Engineer: The target is a bacterial glutathione S-transferase domain-containing protein: MSTPTTIYHVCRRTEWQYAQTTGVYRGSSQDEADGFIHFSGPAQVEASVAKHRAGQDGLLIIAADPQLLGDALKWEASRGGQLFPHLYAPLPLAAVKWVADLPLDPGGTHVFPAIED

The starting nanobody, numbered sequentially along its chain, is: DVQLVESGGGLVQPGGSLRLSCAASGFTFSDYSMGWFRQAPGKEREFIGAIGWPGDDTYYAVSEKGRFTISRDNSKNTLYLQMNSLRPEDTAVYYCAASLIFIRDTSGDLYDYWGQGTLVTVSS

Predicted structure:
Amino acid sequence: MSTPTTIYHVCRRTEWQYAQTTGVYRGSSQDEADGFIHFSGPAQVEASVAKHRAGQDGLLIIAADPQLLGDALKWEASRGGQLFPHLYAPLPLAAVKWVADLPLDPGGTHVFPAIED
Amino acid sequence: DVQLVESGGGLVQPGGSLRLSCAASGFTFSDYSMGWFRQAPGKEREFIGAIGWPGDDTYYAVSEKGRFTISRDNSKNTLYLQMNSLRPEDTAVYYCAASLIFIRDTSGDLYDYWGQGTLVTVSS
């Protein structure tokens, strides 16, 4: 399995705005409880959002470069045995490639920007 | 003492063109991504597009349909918006904004610095 060039994290706009004021993003409340920031690969993010974030508004999608995350980024098995990228450190803003809105369409499905492999 | 100052607005006829400028001072311009927004009277602020650093990566709102071009000149600390084929619905106050992070498809809440705006009126 080759390492993707981009990995994705989804959070609430308010969580990200707080991180911009402090200079440090430490993940969602769930990430803090789990002890690492949950990411998804390009092929995983849409299904993950559909499963865990269905119907939620006010979301952002964060694109990050995994090569800038070093040894703190670990690909670990989750439920179902699939490997997911877990970051055992705060997300450095220098590793962020871009941030975009993740809005709902009228049918309640999230509209994704172009997802990079 | 961060400042973003827009200029180049004015009255233009439908089908015309304008080039807006945003002069930046008080920060290292080449380290920042820049965005353009507009706000028509009685409407919410609307994202037009953004340009990343070092200046090669641009992103535009779908609604602009290729009429607008964002560019920057890091040696002059200036951001530009070239607007072509202007329509009356383009009448708005146009704002530039700056962020350390390249922000795409957002309400503008994530931008750190904002200009005061320049008025563009498209009318016969």

Analyst: All structures and binding effects here are model predictions, and experiments might show something different.

Engineer: What does L110S do in the binder's CDR3 loop?

Analyst: The starting nanobody has no reliable placement on the target, so L110's partners are unknown. The replacement is predicted to weaken binding. The serine design is also unplaced, leaving no contacts to explain why.

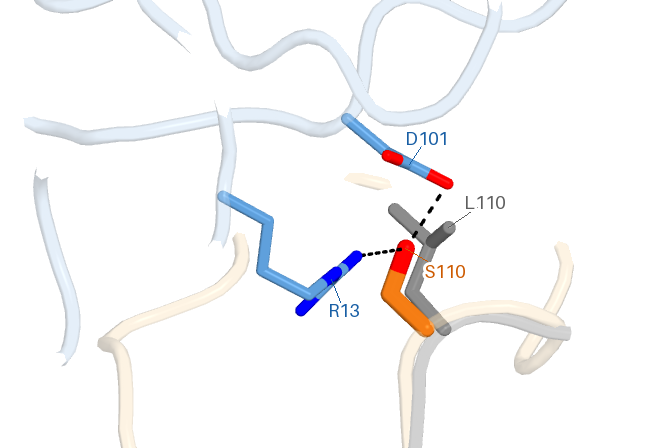
L110S with the old binder laid onto the new pose, showing the old side chain in gray, the new one in orange, and target R13 and D101 in blue. Dashes in these pictures mark polar contacts in a single prediction; a bond that most other predictions lack is treated as absent in the text.

Engineer: What about D109N, next door?

Analyst: This removes the charge from an aspartate with no known contacts. Predicted affinity decreases, and the binding geometry stays uncertain.

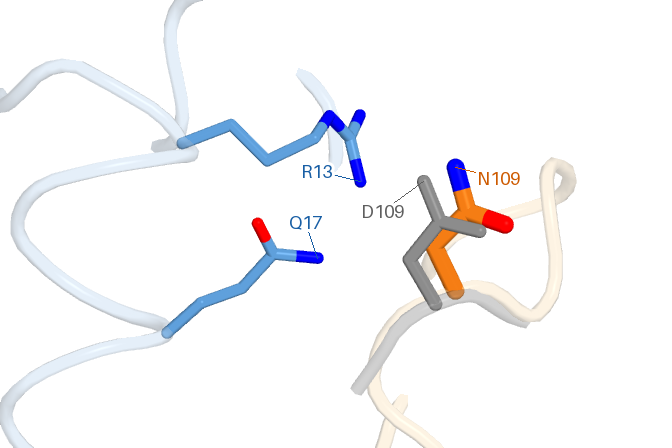
D109N with target R13 and Q17.

Engineer: And reversing a charge with D105K?

Analyst: Binder D105 has no assignable partner either. Lysine is predicted to diminish binding, with no trustworthy pose to suggest a cause.

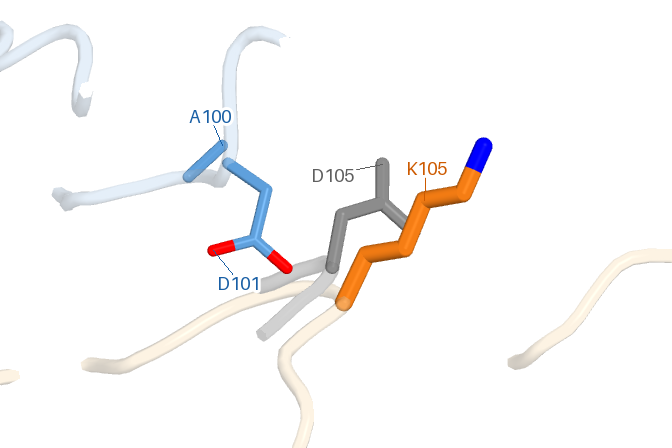
D105K with target A100 and D101.

Engineer: How does D109Q fare?

Analyst: A longer, neutral amide replaces the unplaced aspartate, and predicted affinity decreases. Since both amides fall short, the negative charge may matter, although no dependable contacts support that here.

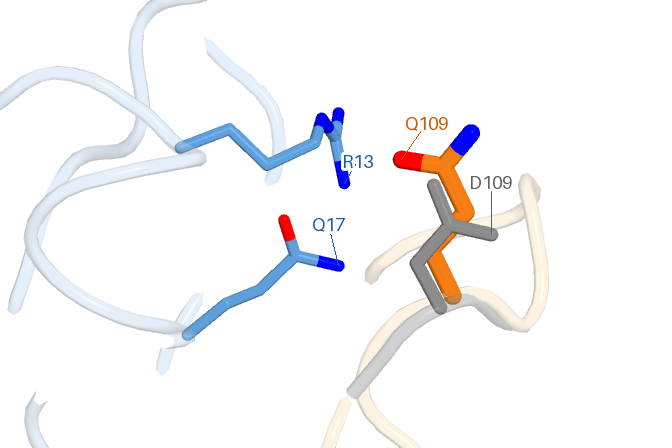
D109Q with target R13 and Q17.

Engineer: What if position 110 stays hydrophobic, with L110V?

Analyst: Shortening that leucine is predicted to weaken binding. The pose remains unresolved, but the serine and valine results together hint that leucine's reach is useful.

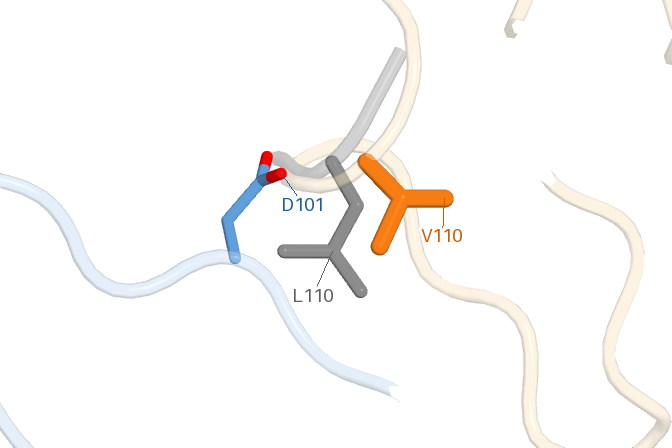
L110V with target D101, the old binder laid onto the new pose.

Engineer: What happens with R104Y?

Analyst: An aromatic ring replaces a CDR3 arginine whose partners are unclear. Predicted affinity decreases, for reasons the uncertain structure cannot reveal. The starting sequence remains the parent.

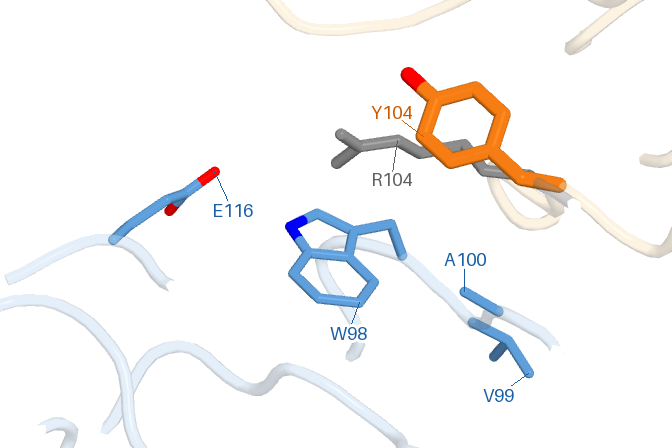
R104Y with target W98, V99, A100 and E116.

Engineer: And D105S?

Analyst: This trades the aspartate, still without defined contacts, for a small neutral residue. It is predicted to boost binding greatly, and the design becomes the parent. The binder now adopts a credible pose, with S105 hydrogen bonding to target R13 on a helix and D101 on a strand. Aspartate was probably repelled by target D101. Lysine's poor showing suggests that size and hydrogen bond geometry matter as well as charge.

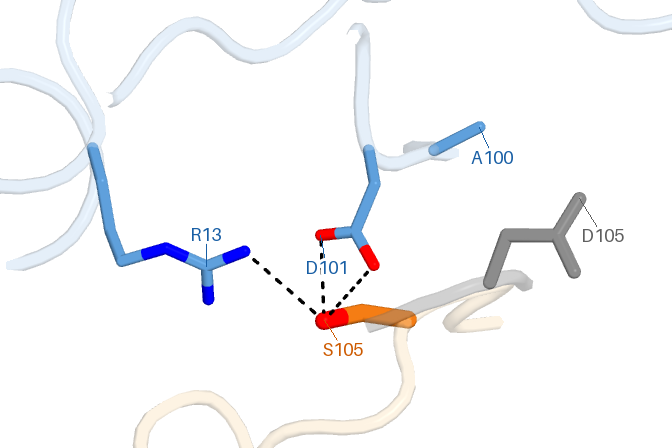
D105S with target R13, A100 and D101.

Engineer: What comes of combining I101F, R104Q, S107M and D109E in CDR3?

Analyst: In the parent, binder I101 rests against target L93, V96, W98 and V99. Binder R104 lies on target W98 and A100, making backbone hydrogen bonds with V99 and D101. Binder S107 grazes target R13, while D109 forms a salt bridge with that arginine and a hydrogen bond to target Q17.

Together the replacements are predicted to weaken binding severely, and the binder loses its defined placement. Phenylalanine might crowd the hydrophobic patch, or glutamate might overshoot its partners, but no single replacement can be blamed.

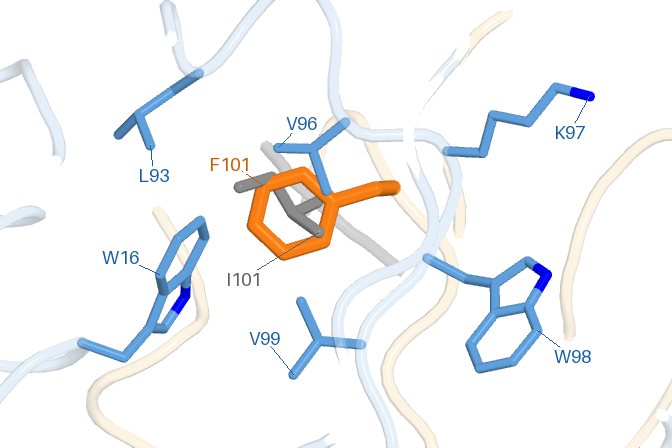
I101F with target W16, L93, V96, K97, W98 and V99.

Engineer: How does S105N compare with the parent?

Analyst: The serine hydrogen bonds to target R13 and D101. With asparagine, predicted affinity decreases. N105 only brushes target D101, so the larger amide probably fits this polar site less well. Elsewhere, binder R104 gains a salt bridge to target E116 but leaves A100, binder L110 meets target W16, and binder I101 loses target V96 and W98. Serine stays.

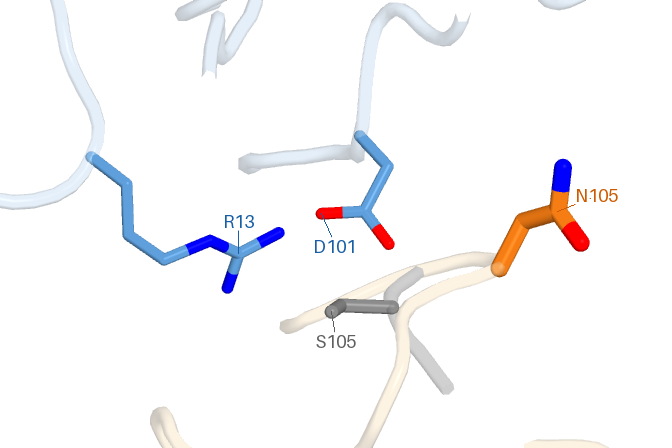
S105N with target R13 and D101.

Engineer: What about trimming the binder with I101V?

Analyst: The isoleucine sits on target L93, V96, W98 and V99. Valine is predicted to strengthen binding and is carried forward. It keeps target L93 and V96 and meets W16 in place of W98 and V99, so the smaller side chain may settle more comfortably toward the helices. The gain comes despite lost hydrogen bonds from binder S105 to target R13, and from the backbone at binder R104 and T106 to target D101, so the contacts explain it only partly.

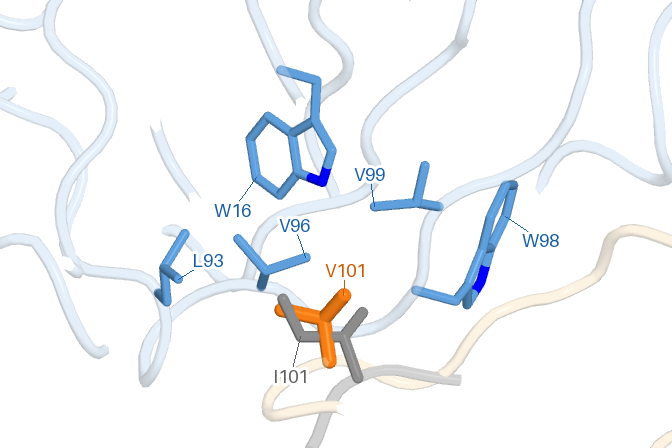
I101V with target W16, L93, V96, W98 and V99.

Engineer: What does D109Y do to this parent?

Analyst: Binder D109 pairs with the charge of target R13 and hydrogen bonds to Q17, including through backbone. Tyrosine is predicted to diminish binding sharply, and no reliable pose remains. A bulky neutral ring cannot reproduce the salt bridge, which probably anchors the loop to this helix. That also fits the earlier amide replacements.

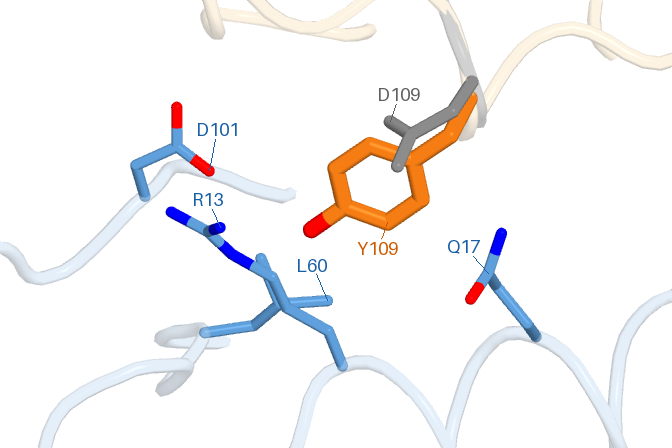
D109Y with target R13, Q17, L60 and D101.

Engineer: Suppose F102L, R104A, D109I and D112N come together?

Analyst: Binder F102 and R104 both lean on target W98 and share backbone hydrogen bonds with V99, and R104 also covers target A100. Binder D109 holds target R13 and Q17, while binder D112 just reaches target Q20.

Predicted affinity decreases steeply, and the binder's position becomes uncertain. Stripping side chains from the strand while removing the salt bridge to the helix is a plausible cause, though the individual effects cannot be separated.

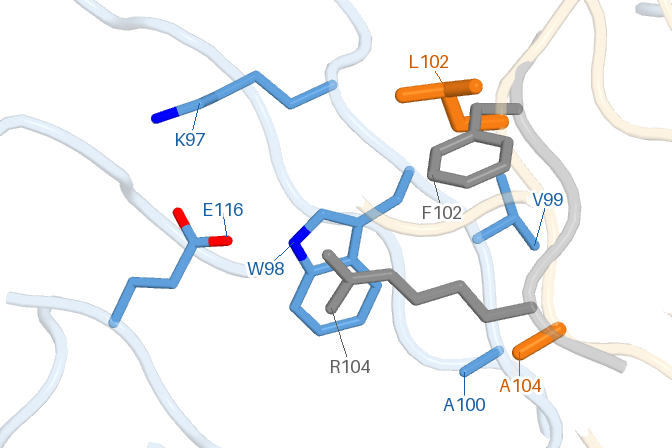
R104A and F102L with target K97, W98, V99, A100 and E116.

Engineer: And F102N alone?

Analyst: The phenylalanine lies against target W98, its backbone paired with target V99. This replacement is predicted to weaken binding. N102 keeps both interactions and adds a hydrogen bond to the backbone of target K97. However, binder R104 loses target A100, and target Q17 loses a hydrogen bond from binder D109 and packing from L110. A small amide probably covers tryptophan less well than an aromatic ring does, and the extra hydrogen bond apparently cannot compensate.

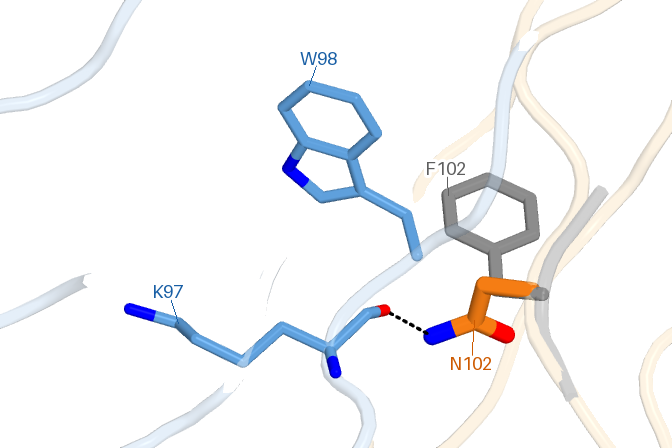
F102N with target K97 and W98.

Engineer: How about W53G, P54S and G55R in CDR2, along with L100K in CDR3?

Analyst: Those CDR2 residues have no consistent contact with the target, while binder L100 touches target L93. Predicted affinity increases, making this design the parent. The new CDR2 residues find no steady partners either, and K100 still rests on target L93, plausibly through its hydrocarbon stem with the charged tip in water. The contacts offer no clear explanation, and this design alone cannot assign credit.

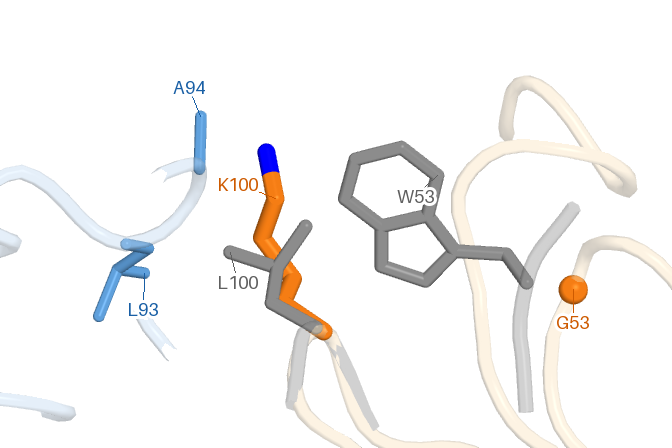
L100K and W53G with target L93 and A94.

Engineer: What follows from R55G, K100V, V101I and S105D?

Analyst: Binder R55 has no regular partner. Binder K100 touches target L93, V101 nestles against target W16, L93 and V96, and S105 hydrogen bonds to target D101. The combination is predicted to diminish binding greatly.

Binder V100 loses steady contact, I101 meets target W16, L93 and V99, and D105 puts its negative charge beside target D101. Binder S107 gains a hydrogen bond to target R13 and L110 gains packing with target W16, but D109 loses a hydrogen bond to target Q17. Repulsion between the aspartates is a likely contributor, given the earlier D105S result, though the other replacements may add to the loss.

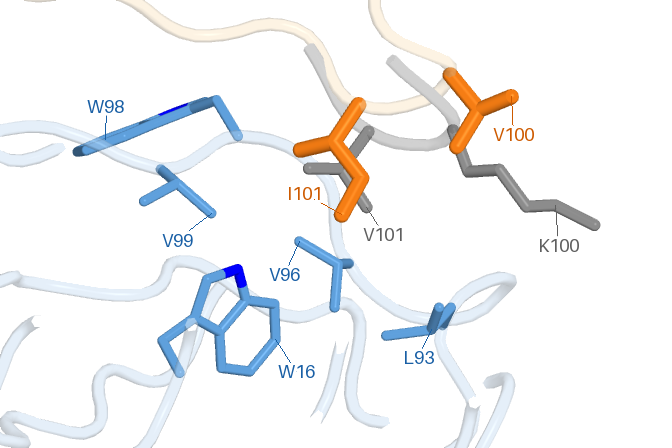
V101I and K100V with target W16, L93, V96, W98 and V99.

Engineer: What about S105Y, which keeps a hydroxyl?

Analyst: The parent's serine hydrogen bonds to target D101. With tyrosine, predicted affinity decreases markedly. Y105 only skims target A100 and D101, while binder K100 loses target L93 and binder V101 loses target W16 and L93. The ring probably holds its hydroxyl too far out and shifts the loop away from the hydrophobic patch. The parent stands.

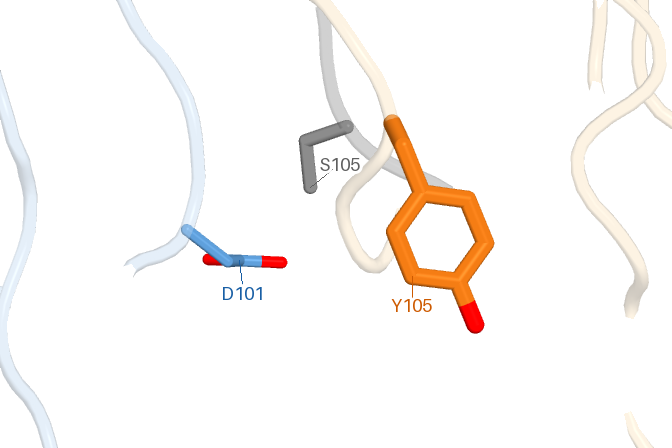
S105Y with target D101.

Engineer: And G52S, G53W, S54P and R55G in CDR2?

Analyst: None of the old residues engages the target consistently. Predicted affinity is about unchanged, so the parent is kept. The new residues also lack lasting contacts. Because this design restores the original residues at binder positions 53 to 55 while keeping K100, it suggests that L100K supplied the earlier gain, although G52S makes the comparison imperfect.

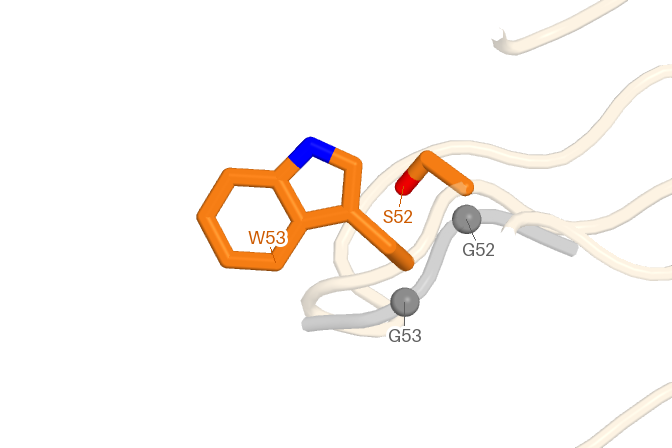
G52S and G53W, with no target residue close enough to be drawn.

Engineer: Which design is best overall?

Analyst: The one carrying W53G, P54S, G55R, L100K, I101V and D105S. It is predicted to bind far more strongly than the starting nanobody, with a confidently modelled interface.

Its sequence is: DVQLVESGGGLVQPGGSLRLSCAASGFTFSDYSMGWFRQAPGKEREFIGAIGGSRDDTYYAVSEKGRFTISRDNSKNTLYLQMNSLRPEDTAVYYCAASKVFIRSTSGDLYDYWGQGTLVTVSS

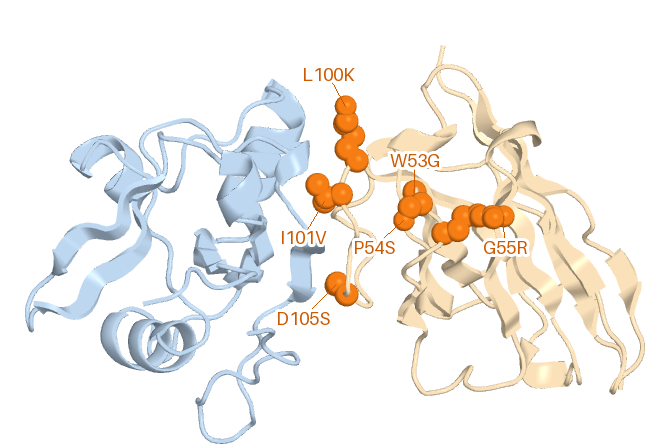
The whole final complex, with the target pale blue, the binder pale orange, and side chains that differ from the start as orange spheres.

Engineer: So what does this target want from a binder?

Analyst: The predictions favor a CDR3 that pairs with the target strand around V99 and also reaches the helix bearing R13, Q17 and Q20. Along the strand, they favor an aromatic residue at binder 102 against target W98, and a small neutral serine at binder 105 to hydrogen bond with target D101. Binder R104 suits this surface too, lying over target W98 and A100 and forming a salt bridge with E116.

At the hydrophobic patch of target W16, L93 and V96, compact valine is preferred to isoleucine at binder 101. Lysine at binder 100 reaches target L93, though its benefit is less certain. On the helix side, the predictions favor aspartate at binder 109 for target R13 and Q17, and leucine at binder 110, which contacts target Q17 and nearby L60 and makes a backbone hydrogen bond to Q20.

CDR2 appears to matter little. The binder changes to avoid, by these predictions, are charge or bulk at 105, loss of the acid at 109, a smaller residue at 110, tyrosine at 104, and a small polar residue in place of the ring at 102.